# A nanobody against an antibiotic biosynthesis monooxygenase

The surface this nanobody covers is a patch of helices and neighbouring loops on an antibiotic biosynthesis monooxygenase from Roseobacteraceae. It presents nonpolar side chains, charged groups and stretches of accessible backbone.

Target sequence: MILEIVRITVKEGTGDAFVQAMDEAMPLFKATEGCHGIEVLRSFEHPRHYFCLVKWDDVEAHTEKFQKSPDYKKLFNLIGATIEGEIETSHCEFLLRST

Starting nanobody: QVQLVETGGGLVQAGGSLRLSCVASGGTDSINDIGWFRQAPGKERDFVAGIQWIRGRTYYQDSVKGRFTISRDNAKNTVYLQMNSLKPEDTAVYYCKARWLDEDEPGRFDSVWGRGTLVTVSS

The two are predicted to dock like this:
């Protein structure tokens, strides 16, 4: 199991619209084989920066299944108009956890 | 492949109105969104308003909310910017921009700009 971390910058004045669009997009993630959840965060330091945290079985569940599916285009039909510039993505392994 | 032409710019007094048009041609079926941007002398291009191509949801910069309205005529492949209660601060070259998902790089958009149309608001 891995974590995808995505940083998204939104256009000025579009933050609430981005959050609403992401809420509408959540079923697309839930329907994808190998996706175990998504969280959407907003930075306090940079209010136009949002983070999407997505748990996948492996990197290929994201890059070979989700990104190559029709749902990838549907996602950007929902959120794309609010996005400024390019999305920054990292795939991370879990090393330490306090539970 | 996608081409954009803006029209409707001109000189107007403060408190006046103008309607800008952006006509899209070429491979318009792949467009994700169209937006209006403006560039004042010595400044960068700033986002003004945007519209989703398929769903039609609209977005505005805070400074133009309630004064500007973006709309689309599906039959004419045209996006409009209705600008009301114009202020001298709205003086700029206005550009439309179309974006679509890059087929090769996930999360990246390709884009094209129009030539721009000058709006001058006199005080």
């Amino acid at each position: 199991m891995i974590l995808e971390i995505v940083r998204i910058t939104v256009k000025e004045g579009t933050g609430d619209a981005f959050v609403q669009a992401m809420d509408e997009a959540m079923p697309l993630f839930k329907a994808t084989e190998g996706c175990h959840g998504i969280e959407v965060l907003r930075s306090f330091e940079h209010p136009r920066h949002y983070f999407c945290l997505v748990k996948w079985d492996d990197v290929e569940a994201h890059t070979e299944k989700f990104q190559k599916s029709p749902d990838y285009k549907k996602l950007f039909n929902l959120i794309g108009a609010t996005i400024e510039g390019e999305i920054e993505t990292s795939h991370c392994e879990f090393l330490l956890r306090s539970t | 492949q996608v081409q954009l032409v803006e029209t409707g710019g001109g000189l107007v007094q403060a408190g006046g109105s103008l309607r800008l048009s952006c006509v899209a041609s070429g491979g318009t079926d792949s467009i994700n969104d169209i937006g209006w941007f403006r560039q004042a002398p010595g400044k960068e291009r700033d986002f003004v308003a945007g519209i989703q191509w398929i769903r039609g949801r609209t977005y505005y910069q805070d400074s133009v909310k309630g004064r500007f309205t973006i709309s689309r005529d599906n039959a004419k492949n045209t996006v409009y910017l209705q600008m009301n209660s114009l202020k001298p601060e709205d003086t700029a070259v206005y550009y439309c921009k179309a974006r679509w998902l890059d087929e090769d790089e996930p999360g990246r958009f390709d884009s094209v700009w129009g030539r721009g149309t000058l709006v001058t608001v006199s005080s």

All structures and binding effects described here are computed predictions, and none is measured. Numbering runs sequentially along each chain and follows no antibody scheme. Every swap is in the binder, and each mutant is built from and compared with the working design, the best one up to that point.

## CDR contacts with the target's helices

Q: Does F109S leave predicted binding intact?

A: No, it impairs it severely. In CDR3, F109 rests against target F76 and G80, and with serine there the binder has no reliably modelled position. A small polar side chain probably cannot cover this nonpolar spot. The starting nanobody remains the working design.

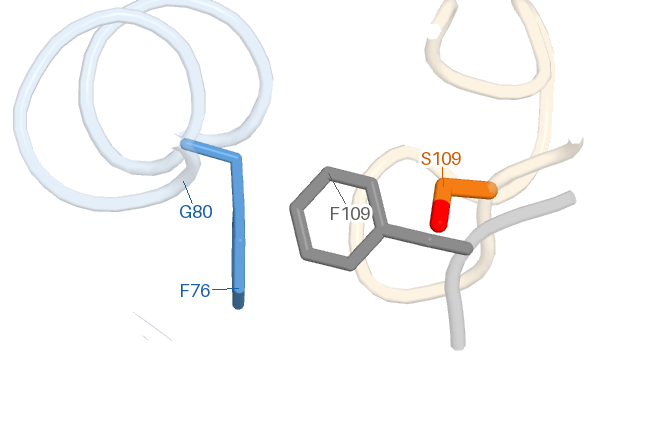
F109S beside target F76 and G80, with the old side chain in gray, the new one in orange and target residues in blue. Each close-up shows one of several predicted models, with close polar atoms joined by dashes; the text goes by what most predictions agree on, which may be fewer bonds.

Q: Gain, loss or no change in predicted binding from D33S?

A: A large loss. D33 in CDR1 lies against target A81, and the serine mutant cannot be placed with confidence. That contact alone hardly explains so large an effect.

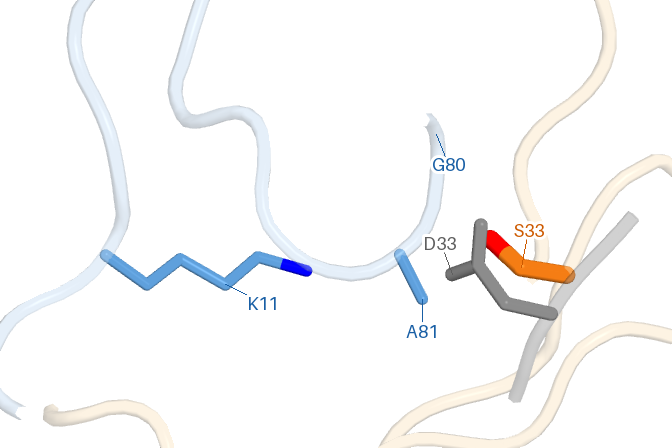
D33S near target K11, G80 and A81.

Q: Does Y59E + L101F + G107N do anything to modelled binding at all?

A: Yes, it weakens it greatly. Y59 in CDR2 covers target A17, A81 and T82. In CDR3, L101 leans on target K73 and F76, while the backbone of G107 hydrogen-bonds to target Y72. No dependable complex emerges, and with three sites changed together, none can be singled out.

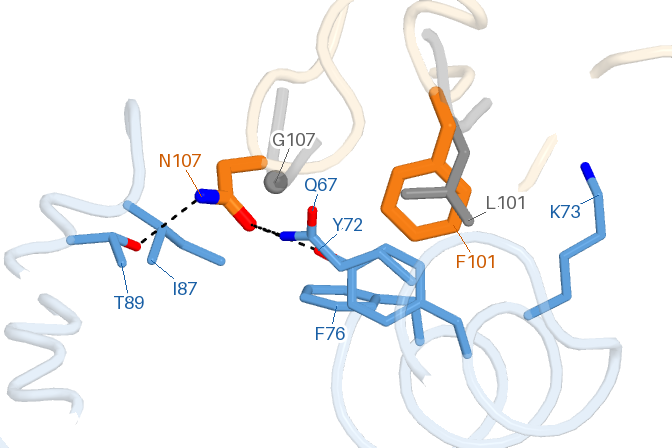
G107N and L101F among target residues including Q67, Y72, K73 and F76.

Q: Is the N32I + D33N + Q52G mutant expected to outperform the working design at binding?

A: No, it underperforms badly, and its placement is uncertain. N32 in CDR1 only grazes the target, its neighbour D33 touches target A81, and Q52 in CDR2 hydrogen-bonds to the backbone of target N77 and L78. Glycine has no side chain to make those bonds, although either CDR1 swap could also be responsible.

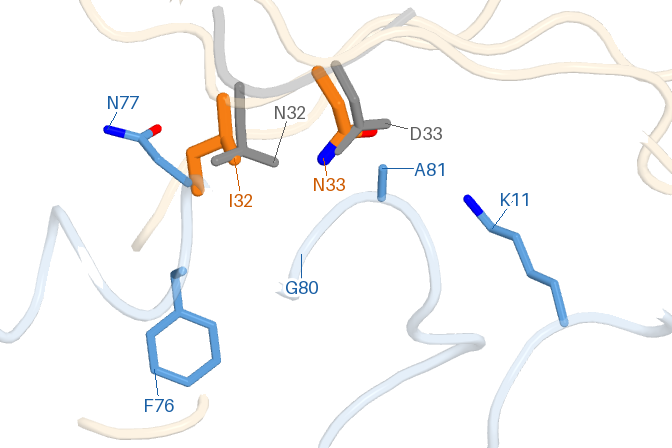
N32I and D33N with target K11, F76, N77, G80 and A81.

Q: Is predicted binding preserved, improved or reduced following Y59N?

A: Sharply reduced, with no convincing bound arrangement. The binder's tyrosine spans target A17, A81 and T82, small residues that leave room for a broad ring. Asparagine is probably too short and polar to bridge them.

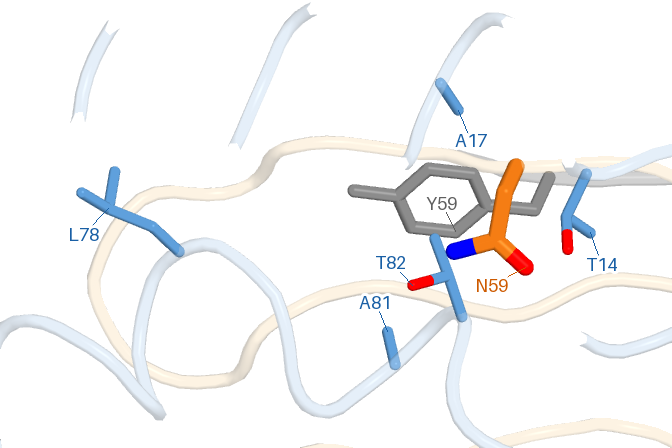
Y59N facing target T14, A17, L78, A81 and T82.

Q: Does F109L leave computed binding intact?

A: Yes, and it improves it. Leucine keeps the contact with target F76 but drops the one with target G80. Elsewhere, binder N32 and R99 gain hydrogen bonds to the backbone of target F76 and G85, respectively, while binder R108 loses its packing and salt bridge with target E86. Taken with the serine result, this suggests that position 109 needs a nonpolar side chain but no ring. F109L joins the working design.

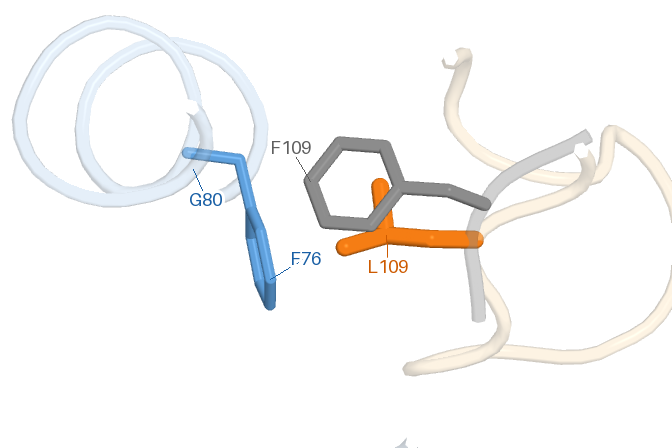
F109L next to target F76 and G80.

## Around target F76, N77 and A81

Q: Gain, loss or no change in modelled binding from N32Y + I54T + Y59S?

A: A heavy loss, leaving no trustworthy model of the complex. Binder N32 now hydrogen-bonds to the backbone of target F76 and N77, whereas I54 in CDR2 merely brushes target N77. The mutant replaces both and also strips the binder's Y59 ring from target A17, A81 and T82, so several causes are plausible.

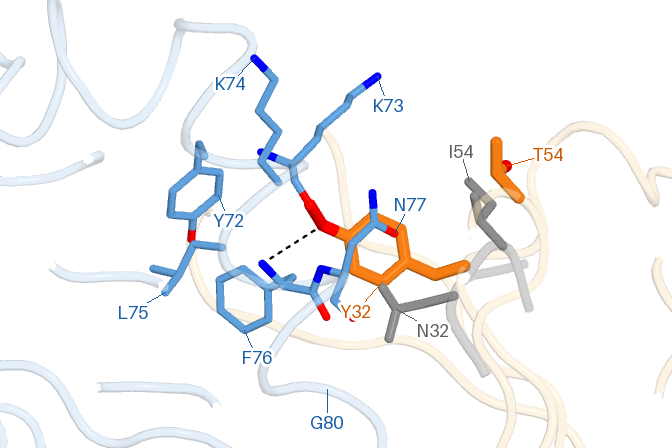
N32Y and I54T along target Y72 to N77 and G80.

Q: Does D33N by itself do anything to predicted binding?

A: Yes, it weakens it drastically, and the binder has no settled position. Asparagine is close to aspartate in size and should fit against target A81, which points to the lost charge. Binder R99 sits near target K11, both positive, and the binder's aspartate may offset their repulsion.

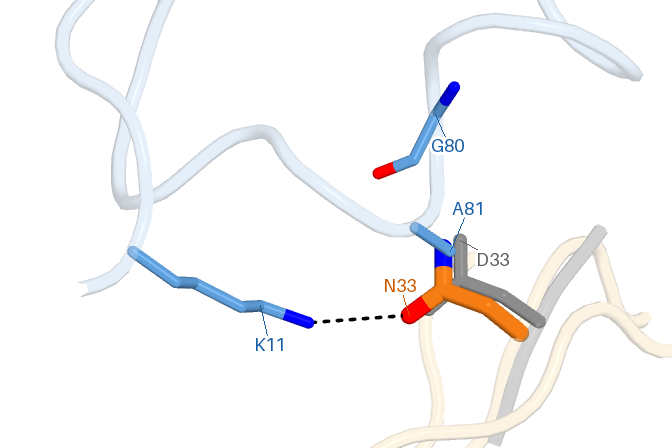
D33N beside target K11, G80 and A81.

Q: Does the L101V mutant outperform the working design in computed binding?

A: No, it falls far short, and its contacts cannot be assigned reliably. The binder's leucine reaches target K73 and F76. Valine is equally nonpolar in character but shorter and branched nearer the backbone, so reach and shape seem to matter.

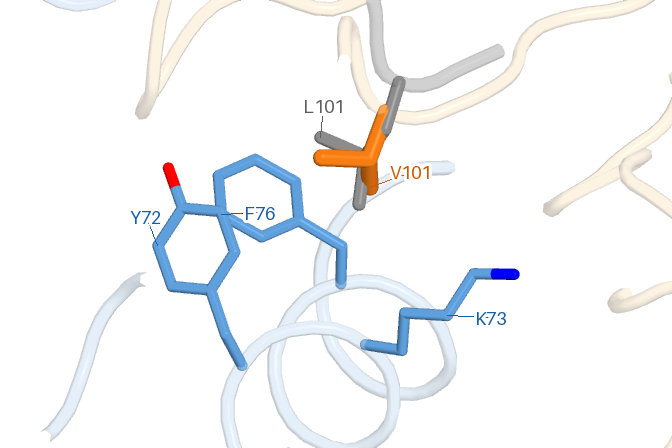
L101V opposite target Y72, K73 and F76.

Q: Is expected binding preserved, improved or reduced following N32D + I54L + L109E?

A: Greatly reduced, with no credible placement. Unlike binder N32, a charged aspartate cannot donate side-chain hydrogen bonds to the backbone of target F76 and N77. Glutamate at 109 also puts a charge where leucine meets the ring of target F76. Either could be costly, and the effect of I54L cannot be separated from theirs.

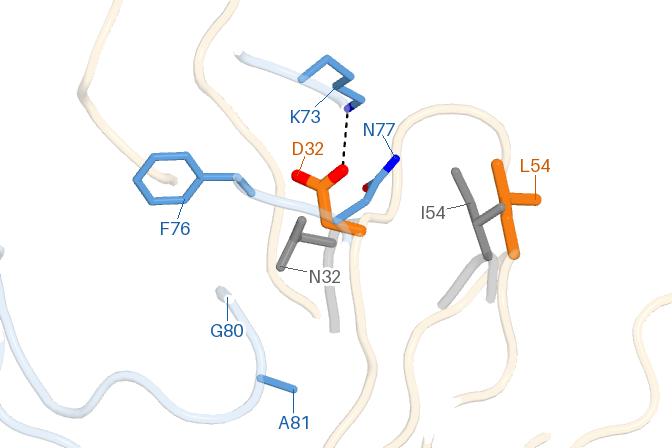
N32D and I54L near target K73, F76, N77, G80 and A81.

Q: Does D33P leave modelled binding intact?

A: No, it impairs it badly, and the arrangement of the complex is uncertain. Proline removes the negative charge beside target A81, as serine and asparagine do. Its ring also restricts the backbone and may distort CDR1.

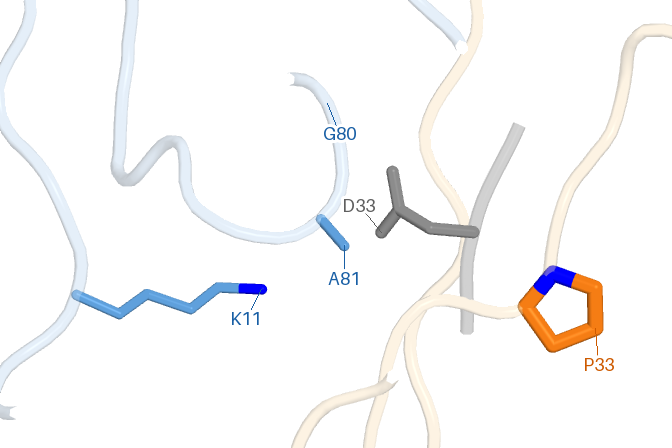
D33P with target K11, G80 and A81.

Q: Gain, loss or no change in predicted binding from L101W?

A: A large loss. Tryptophan may be too bulky for the space leucine occupies against target K73 and F76, though there is no dependable structure to confirm this.

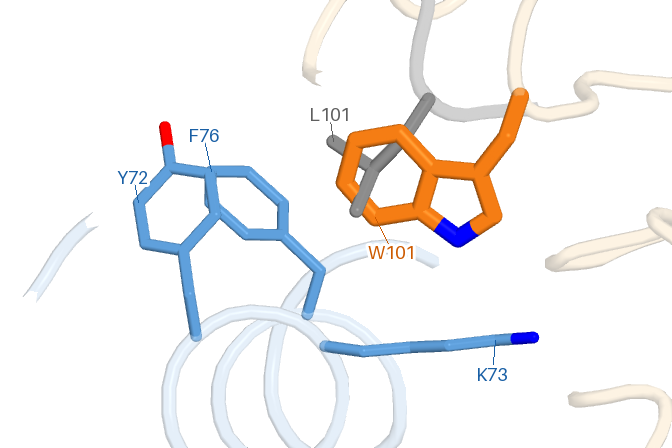
L101W overlaid on the working design's pose, with target Y72, K73 and F76.

Q: Does Q52H do anything to computed binding at all?

A: Yes, it weakens it severely and leaves the binder's position in doubt. Binder Q52 bonds to the backbone of target N77 and L78. Histidine can also form hydrogen bonds, but its rigid ring probably cannot match the reach and angle of glutamine's flexible amide.

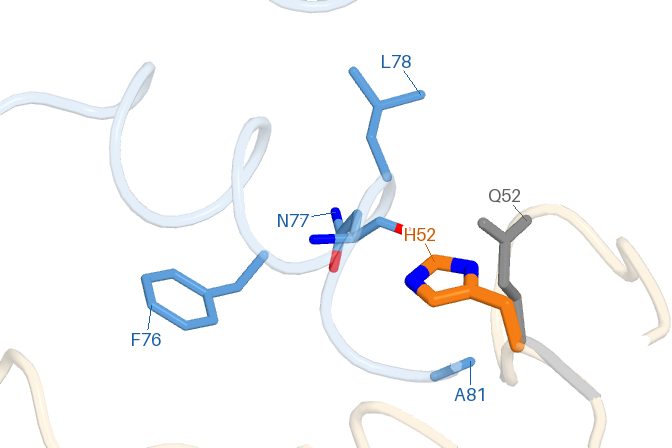
Q52H overlaid on the working design's pose, with target F76, N77, L78 and A81.

Q: Is the single N32Y mutant predicted to outperform the working design at binding?

A: No, it underperforms by a wide margin, with no firm placement. A large ring is unlikely to reproduce the compact amide's bonds to the backbone of target F76 and N77. This swap alone could account for the result of N32Y + I54T + Y59S, though its partners may also do harm.

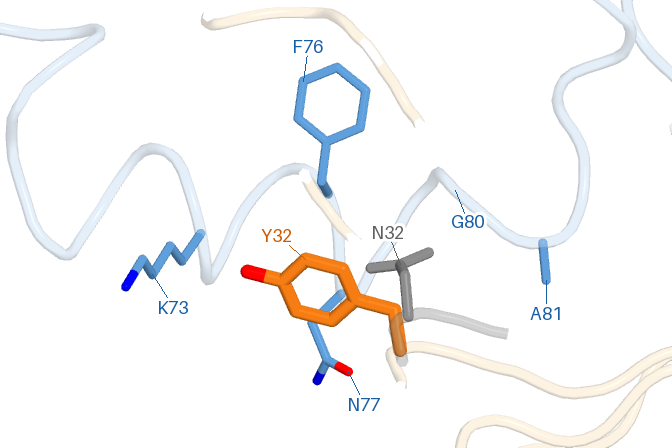
N32Y among target K73, F76, N77, G80 and A81.

## CDR2 beside target N77

Q: Is modelled binding preserved, improved or reduced following R55N?

A: Improved. The binder's arginine lies against target L78, whereas asparagine hydrogen-bonds to the backbone of target N77. Nearby, binder Q52 trades its bond to target L78 for bonds to the backbone of target F76 and A81, and settles against target N77. Binder R99 loses its bond to target G85. The shorter side chain may let CDR2 sit more snugly on the helix, and R55N is carried forward with F109L.

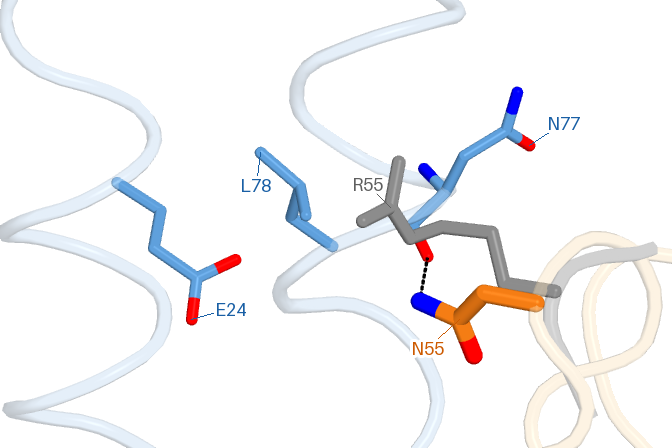
R55N near target E24, N77 and L78.

Q: Does I54K leave predicted binding intact?

A: Yes, essentially untouched. Binder I54 now rests on target N77, and lysine does the same, suggesting that this contact tolerates quite different chemistry. The working design keeps isoleucine.

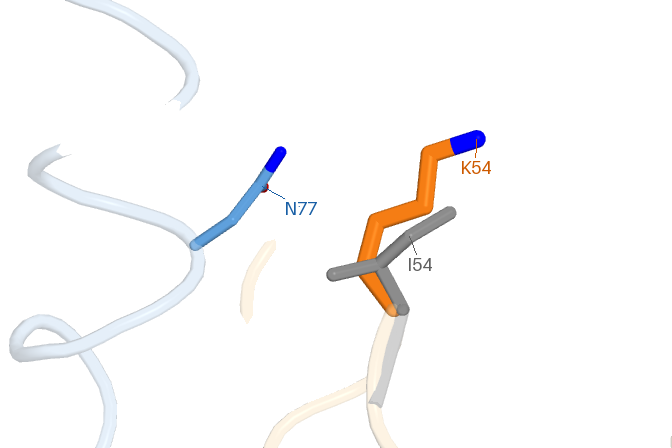
I54K beside target N77.

## Around target Y72 and K11

Q: Gain, loss or no change in computed binding from L101W, now with R55N in place?

A: Again a large loss. This time the tryptophan is modelled against target Y72, K73 and F76. However, binder P106 shifts from target Q67 to K68, binder G107 loses its backbone hydrogen bond to target Y72, and binder D33 loses a salt bridge that it makes with target K11 in the working design. The big ring appears to fit only by displacing other contacts.

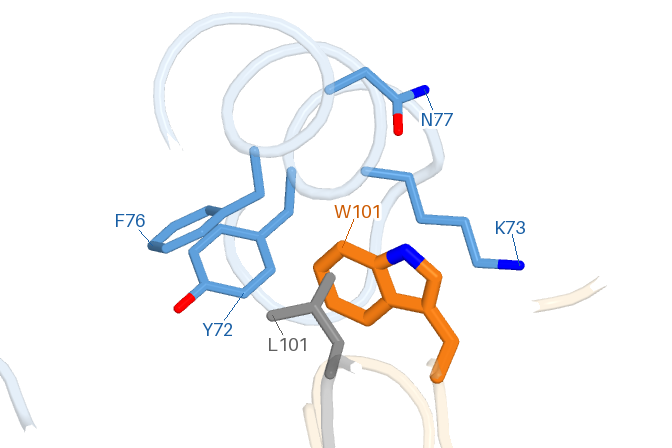
L101W with target Y72, K73, F76 and N77.

Q: Does D33N + I54E + R99E do anything to predicted binding at all?

A: Yes, it strengthens it. In CDR3, R99 hydrogen-bonds to the backbone of target G80 and I83 but holds a positive charge near target K11. Glutamate gives up those bonds and forms a salt bridge with that lysine. Binder N33 loses the aspartate's bridge to the same lysine, stays against target A81 and bonds to the backbone of target G80. Binder E54 still rests on target N77. Elsewhere, binder Q52 gains a bond to the backbone of target G80, binder P106 meets target Y72, and binder N55 loses its bond to target N77.

D33N alone is very damaging in an earlier working design, so one reading is that binder E99 takes over the charge pairing and frees position 33 to be neutral. No mutant isolates these swaps in this background, and all three are kept as a set.

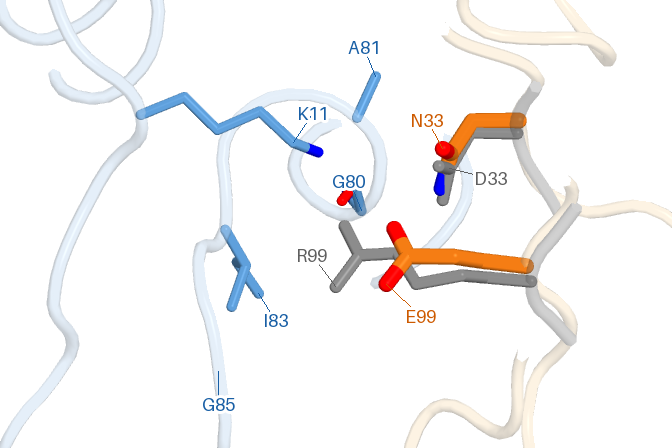
R99E and D33N around target K11, G80, A81, I83 and G85.

## The whole interface

The best design overall carries D33N + I54E + R55N + R99E + F109L. Its interface is modelled with confidence, and it is predicted to bind far better than the starting nanobody.

Final sequence: QVQLVETGGGLVQAGGSLRLSCVASGGTDSINNIGWFRQAPGKERDFVAGIQWENGRTYYQDSVKGRFTISRDNAKNTVYLQMNSLKPEDTAVYYCKAEWLDEDEPGRLDSVWGRGTLVTVSS

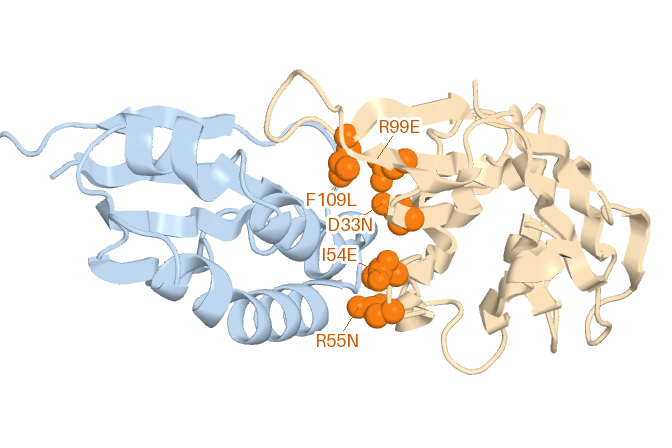
The final complex, with the target in pale blue, the binder in pale orange and the side chains that differ from the start as orange spheres.

The predictions favor a binder that covers target F76 with medium-sized nonpolar side chains, leucine at both 101 and 109, and lays the Y59 ring across target A17, A81 and T82. Along the target backbone from F76 to A81, they favor amides at binder positions 32 and 52. Asparagine is also preferred to arginine at 55, although its own hydrogen bond does not persist. Target K11 appears to want an acidic partner, either binder D33 or, in the best combination, binder E99 accompanied by N33. Binder position 54 seems permissive. Binder F47 against target K11 and T14, R57 paired with target E24, and P106 and G107 beside target Y72 also contribute contacts, but none is tested alone.

The predictions argue against small polar residues at binder positions 59 and 109, valine or tryptophan at 101, rings in place of the amides at 32 and 52, and removing the acid at 33 without supplying another near target K11.